A phenylalanine on one of the target's strands sits in a hydrophobic patch bordered by acidic side chains. The target is an archaeal type II toxin-antitoxin toxin of the RelE/ParE family. Structures and effects on binding described here are predictions, presumably sensible but not measured.

Target sequence: MIKKPVSIELIEDAKEAYEKLNKIIGEQKLKGKTTSEEIKLWKGIQRSFDLIQENPFYGRNAKKKQIPEIYLIKHEVKNLFIVDLPLFWRMIYTLESDKIEIVSFILDIFNHKDYNKKFGFKGK

Starting binder sequence: NPQVFYLPRRDFRRLRYLRRLVDRNLGESIYFEMRRIQQEEGLEAAMRYVAARIPGSARRELRRIARL

Predicted starting complex, target first:
């Protein structure tokens, strides 16, 4: 059975976080580091991309009532998926499917504090 | 080789509407070529590619998407 291709597209905020992380690990590699929190996080992100491309429903599917208004209104998304990353970071994506392709739009990659703030989780 | 592609914030809505327009009005081969162009050259190049091929009846919608 042939599966529809799955593409990954990083939206600007997620792209900025992704590129910032890549720059940090690049500097660490130049200093001879092979292990770090940032390298672990980067590997977790790469693994998550692979898993999403294999199964686009990999992340936790948020209920519509639980989706922050900024995603629903500003981004006009109809669904949201959450991936747990190393070091309590989160990756947020939305899926759009048509007859030919599934696209995973990566909306945010951020730490636990920023995730809780955006999703409204007090005291966590 | 790149596993992921980047999309400026202003292109997020425009790409989603463009994909739907092309899916509705044009064939699969044109759809994938539009996507390749968008991923390699950007959304503006992809919209020019579509403009050369889209039926006249859908041209107003394409222009609307360009202004989003």
């Amino acid at each position: 059975m042939i599966k529809k291709p799955v593409s990954i597209e990083l939206i600007e905020d997620a792209k900025e976080a992704y590129e910032k992380l890549n720059k940090i690990i690049g500097e660490q590699k130049l200093k001879g580091k092979t292990t770090s929190e940032e390298i672990k996080l980067w590997k977790g992100i790469q693994r998550s991309f692979d898993l999403i491309q294999e199964n686009p429903f990999y992340g936790r599917n948020a209920k519509k009532k639980q989706i922050p208004e900024i995603y629903l209104i500003k981004h006009e998304v109809k669904n949201l998926f959450i991936v747990d990353l190393p070091l309590f970071w989160r990756m947020i994506y939305t899926l759009e499917s048509d007859k030919i392709e599934i696209v995973s739009f990566i909306l945010d990659i951020f730490n636990h504090k920023d995730y809780n703030k955006k999703f409204g989780f007090k005291g966590k | 080789n790149p596993q992921v592609f980047y999309l400026p914030r202003r292109d997020f809505r425009r790409l989603r509407y463009l994909r739907r327009l092309v899916d509705r009005n044009l064939g699969e081969s044109i759809y994938f070529e539009m996507r390749r162009i968008q991923q390699e050259e950007g959304l503006e190049a992809a919209m020019r590619y579509v403009a050369a091929r889209i039926p006249g009846s859908a041209r107003r919608e394409l222009r609307r998407i360009a202004r989003l």

The 68-residue binder pairs a short strand with target I8, L10 and E12. Its first helix covers that phenylalanine, F105, and its second lies near target E9, I100 and E101. Each variant is built on and compared with the working design, initially this starting binder.

## Variant 1: L15K/R16K

L15K/R16K is disfavored by the calculation. Both original first-helix residues pack against target F105, and neither lysine does. K15 gains a salt bridge to target E9, while K16 keeps the links to target H75, E76 and E96. The added ion pair apparently cannot repay uncovering the aromatic ring.

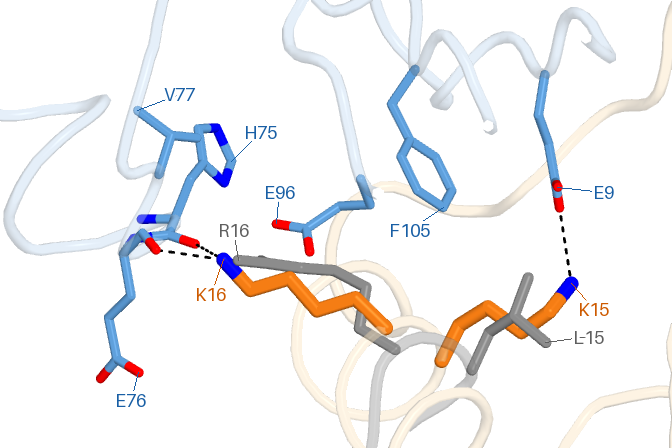
L15K/R16K near target E9, E96 and F105, with old side chains gray, new ones orange and target residues blue. Each close-up shows one of several predicted models, with close polar atoms joined by dashes; some don't hold up in repeat predictions, and the text doesn't count them.

## Variant 2: R9N/R16I/Y31F

The calculation disfavors R9N/R16I/Y31F. N9 loses the salt bridge to target D13. I16 still packs against target E96 and F105 but has neither arginine's charge nor its hydrogen bonds, and F31 lacks the hydroxyl that bonds to target D98 and E101. Any of these polar losses could contribute.

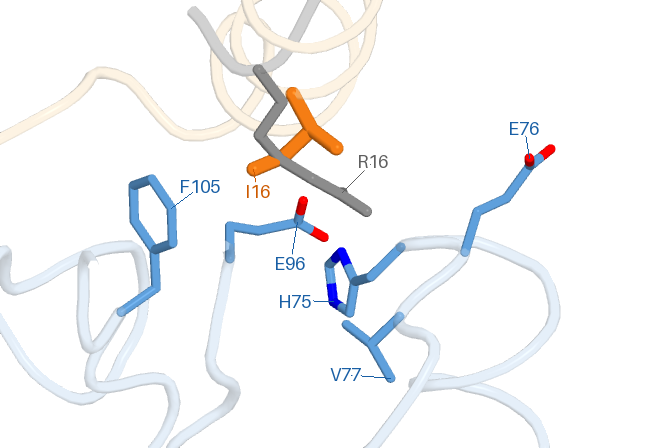
R16I beside target H75, E76, E96 and F105.

## Variant 3: R19A

R19A is strongly disfavored, leaving no reliably placed complex. In the first helix, R19 forms salt bridges with target E96, D98 and E101 and rests against V103. Alanine removes both charge and reach, so either could explain the result.

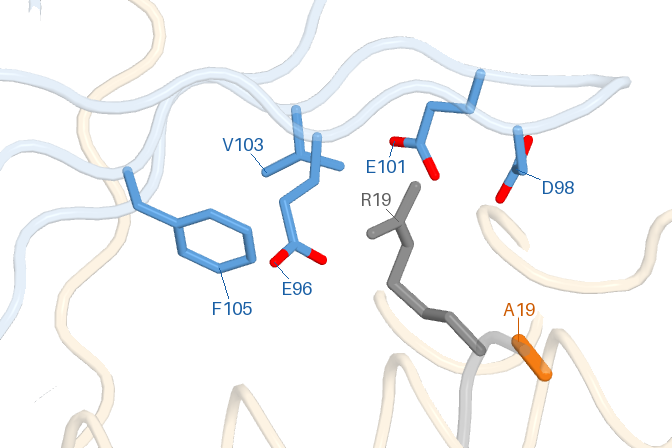
R19A overlaid on the earlier design's pose, near target E96, D98, E101 and V103.

## Variant 4: Y6M

Y6M is disfavored. On the binder's strand, Y6 lies against target L10, K15, Y18 and E19, and methionine retains all but E19. A broad, rigid ring probably covers this surface better than a flexible chain.

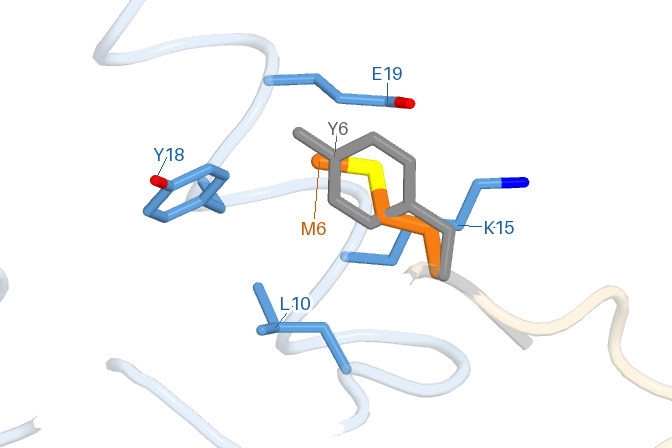
Y6M against target L10, K15, Y18 and E19.

## Variant 5: F12L/R35I

The calculation strongly disfavors F12L/R35I and finds no dependable binding arrangement. F12, in the first helix, fills a pocket lined by target I11, H75, V77, F105 and L107. R35, in the second, pairs with target E9 and E101. Leucine may underfill the pocket and isoleucine cannot form salt bridges, but their effects are not separable.

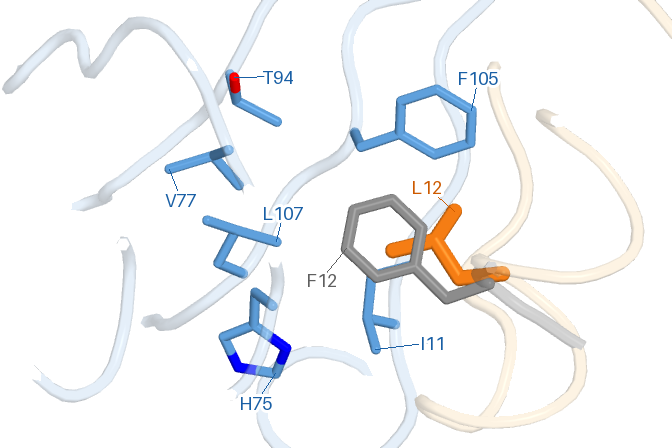
F12L overlaid on the earlier design's pose, among target I11, H75, V77, F105 and L107.

## Variant 6: F12W/R16A/R19Q

F12W/R16A/R19Q is heavily disfavored, and the binder's placement becomes uncertain. Tryptophan may crowd the pocket, while two arginines that pair with target E96 disappear. These simultaneous changes leave the pocket's tolerance for tryptophan unresolved.

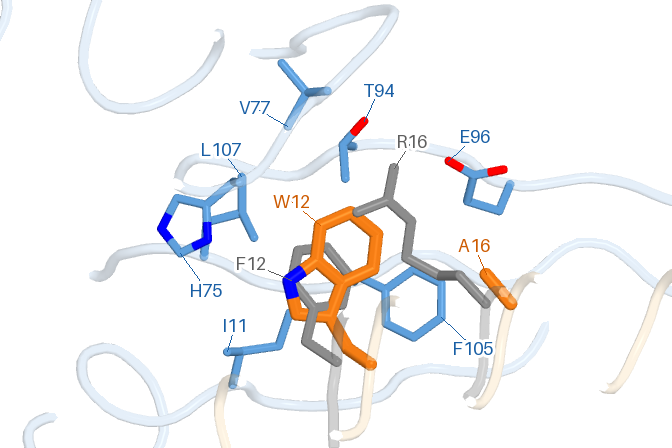
F12W/R16A near target I11, H75, E96 and F105.

## Variant 7: R35Q

R35Q is strongly disfavored, with no trustworthy model of the complex. Glutamine is polar but shorter and neutral, so it cannot reproduce the salt bridges to target E9 and E101. This single mutation suggests that they anchor the second helix.

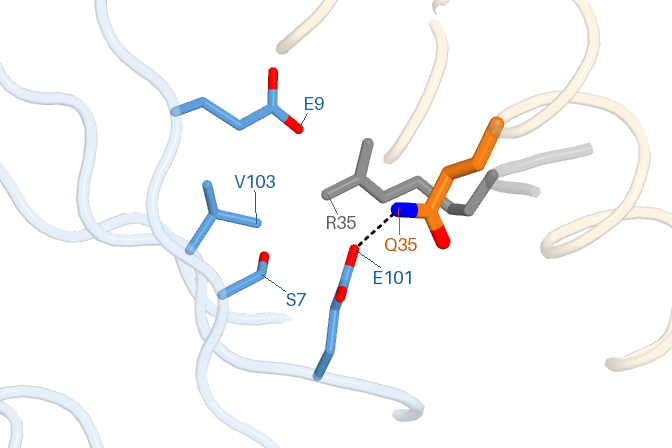
R35Q beside target E9 and E101.

## Variant 8: R13S/Y17F

The calculation disfavors R13S/Y17F. From the first helix, R13 forms a salt bridge with target E76 and Y17 hydrogen-bonds to it. S13 makes no persistent contact and F17 only grazes the glutamate, which probably needs a polar partner.

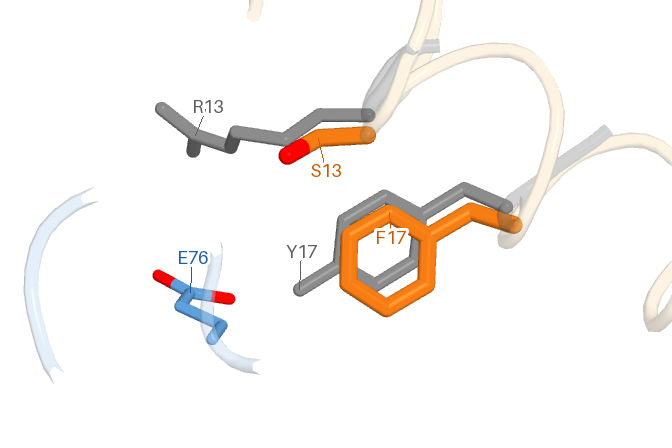
R13S/Y17F beside target E76.

## Variant 9: R9A

R9A is neither favored nor disfavored, and the working design is unchanged. At the start of the first helix, alanine still packs against target E12 but loses the hydrogen bond to it and the salt bridge to D13. It also ends a close approach to positively charged target K74, which may offset those losses.

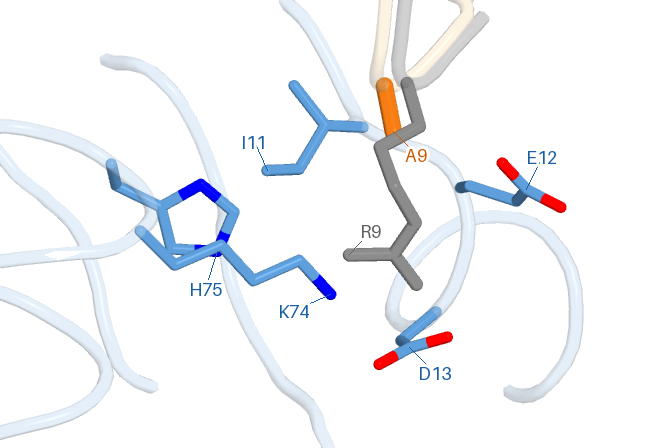
R9A near target E12, D13 and K74.

## Variant 10: Q3R/V4I/F12A

Q3R/V4I/F12A is strongly disfavored and yields no convincing pose. In the binder's opening loop, Q3 has no stable contact, whereas V4 nestles among target I8, L10, Y18 and F49. Emptying the pocket around F12 is a plausible cause, though the loop mutations may contribute.

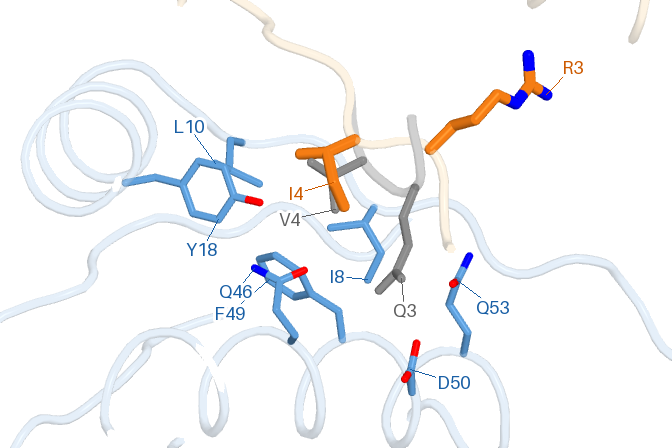
Q3R/V4I near target I8, L10, Y18 and F49.

## Variant 11: D23A

D23A is favored by the calculation and becomes the working design. The first-helix aspartate sits close to target D98, placing two negative charges together. Alanine keeps contact with D98, and relief of that repulsion probably explains the gain.

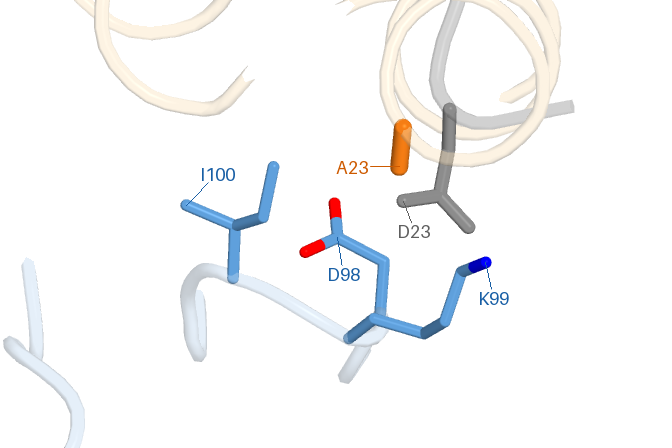
D23A beside target D98 and K99.

## Variant 12: R13E/Y17I/Y31F

R13E/Y17I/Y31F is disfavored. E13 turns a salt bridge with target E76 into a like-charge encounter, and I17 loses an already marginal contact there. F31 preserves packing but gives up hydrogen bonds to target D98 and E101. All three changes seem poorly matched to acidic surroundings.

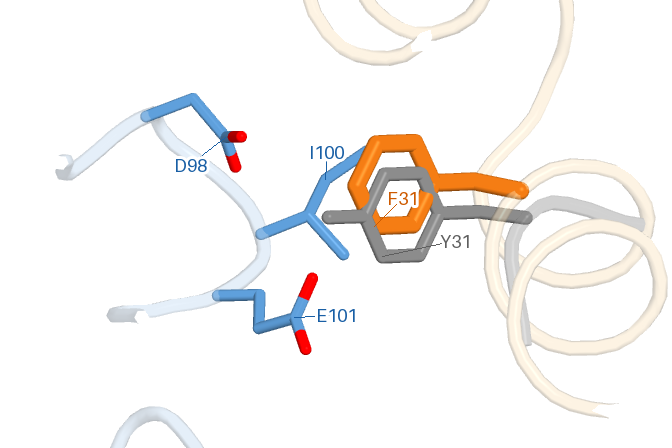
Y31F near target D98, I100 and E101.

## Variant 13: F5Y

The calculation is indifferent to F5Y, which is not adopted. This strand residue bonds to target I8 and L10 through its backbone, and the added hydroxyl leaves that pairing intact.

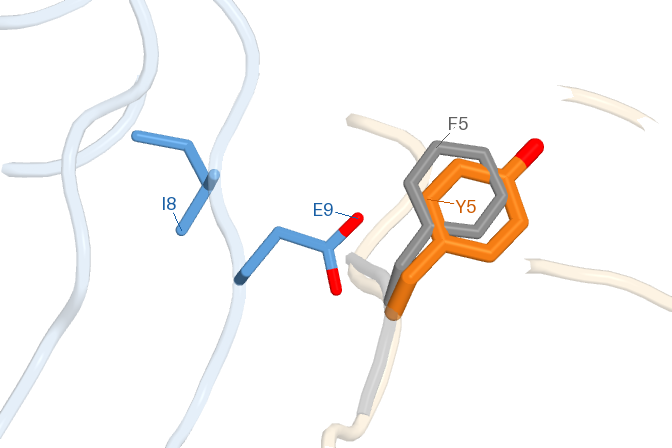
F5Y alongside target I8 and E9.

## Variant 14: N1S

N1S is favored and carried forward. The terminal asparagine has no lasting contact, whereas serine hydrogen-bonds to Q46 on a target helix. The small polar residue may help secure the binder's opening loop.

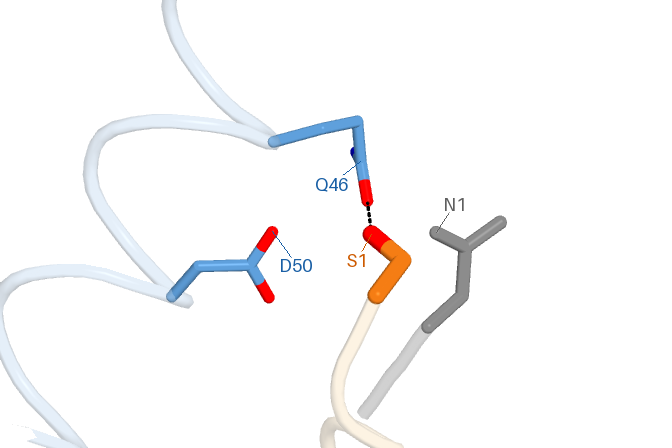
N1S near target Q46 and D50.

## Variant 15: R19M/E40R

The calculation favors R19M/E40R, and both mutations join the working design. M19 gives up salt bridges to target D98 and E101 but packs against E96 and V103. Given the R19A result, reach may matter more than charge here. Position 40, in the second helix, makes no steady target contact before or after, but R40 could suit the acidic site from a distance, so neither mutation earns sole credit.

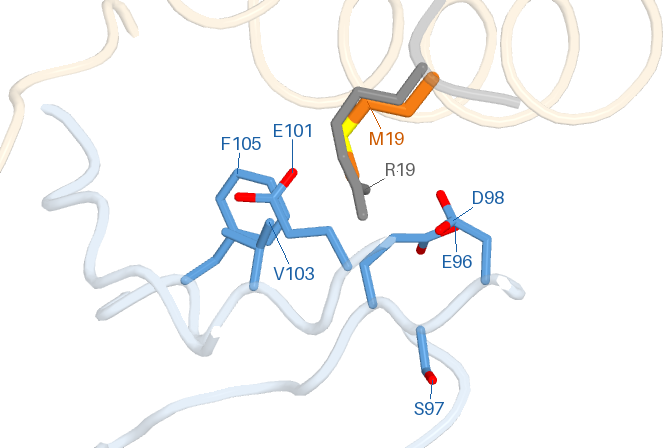
R19M among target E96, D98, E101 and V103.

## Variant 16: L7F/Y31Q

L7F/Y31Q is strongly disfavored, and the model cannot place the binder with confidence. L7 bonds to the backbone of target L10 and E12 while packing against I11 and F105, where phenylalanine may be too bulky. Q31 also removes the ring lying against target I100 and E101.

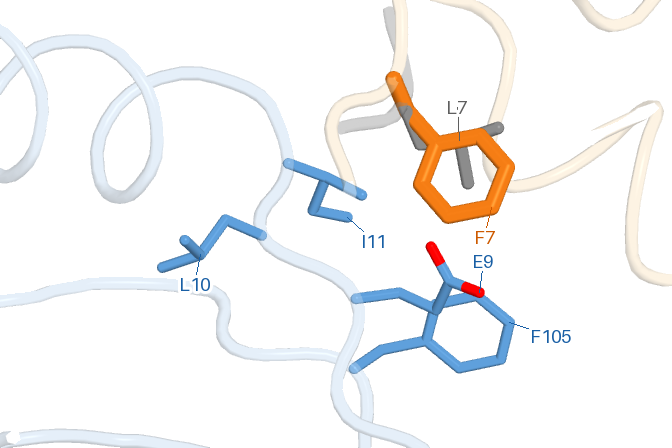
L7F near target L10, I11 and F105.

## Variant 17: S1F/R35Q

The calculation strongly disfavors S1F/R35Q. F1 loses the hydrogen bond to target Q46 and finds no replacement contact. Q35 hydrogen-bonds to target E101 but forms neither of arginine's salt bridges. Together with variant 7, this suggests that a neutral donor is insufficient at position 35.

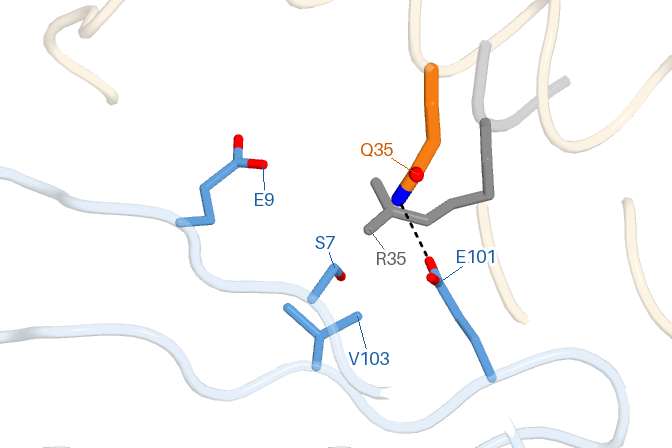
R35Q near target S7, E9 and E101.

## Variant 18: Q3P/F5Y/R9W

Q3P/F5Y/R9W is favored, and all three mutations are kept. W9 extends its packing to target I11, D13, Y71 and L107, retains E12 and H75, and replaces the D13 salt bridge with a hydrogen bond. Y5 adds contact with target E9. P3 only brushes target I8 but may stiffen the loop, where P2 now meets target Q53. Since F5Y alone makes little difference, the broad indole surface is a likely contributor, although it is not isolated.

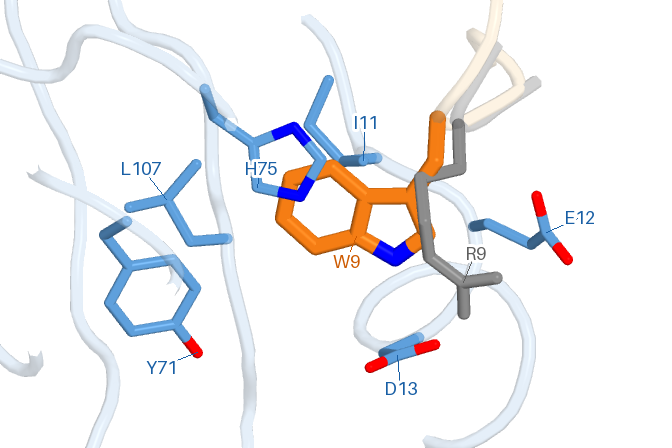
R9W among target I11, E12, D13, Y71, H75 and L107.

## The final design and the target's preferences

Variant 18 is the best design overall, strongly favored over the start and with a confidently predicted interface. It carries N1S/Q3P/F5Y/R9W/R19M/D23A/E40R.

Final binder sequence: SPPVYYLPWRDFRRLRYLMRLVARNLGESIYFEMRRIQQREGLEAAMRYVAARIPGSARRELRRIARL

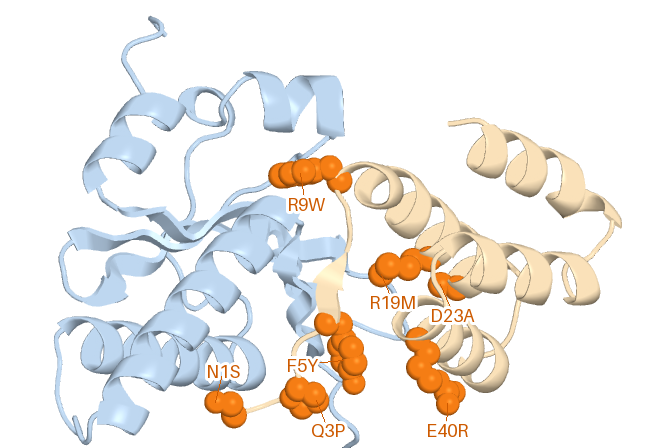
The final complex, with the target pale blue, the binder pale orange and side chains that differ from the start as orange spheres.

The predictions favor a binder that pairs its strand with target I8, L10 and E12 and covers the neighboring hydrophobic surface. Binder L7, F12, L15 and R16 surround target F105, with W9 extending the coverage toward Y71 and L107. The evidence for these residues comes from combined mutations. Single mutations support tyrosine over methionine at binder position 6, serine at 1, and more than alanine at 19, where arginine or methionine reaches target V103.

Around the acidic rim, the predictions favor binder R35 between target E9 and E101. Less directly, they support R13, R16 and Y17 toward target E76, and the Y31 hydroxyl toward target D98 and E101. They argue against neutralizing position 35, uncovering target F105, or placing acidic side chains at binder positions 23 and, probably, 13.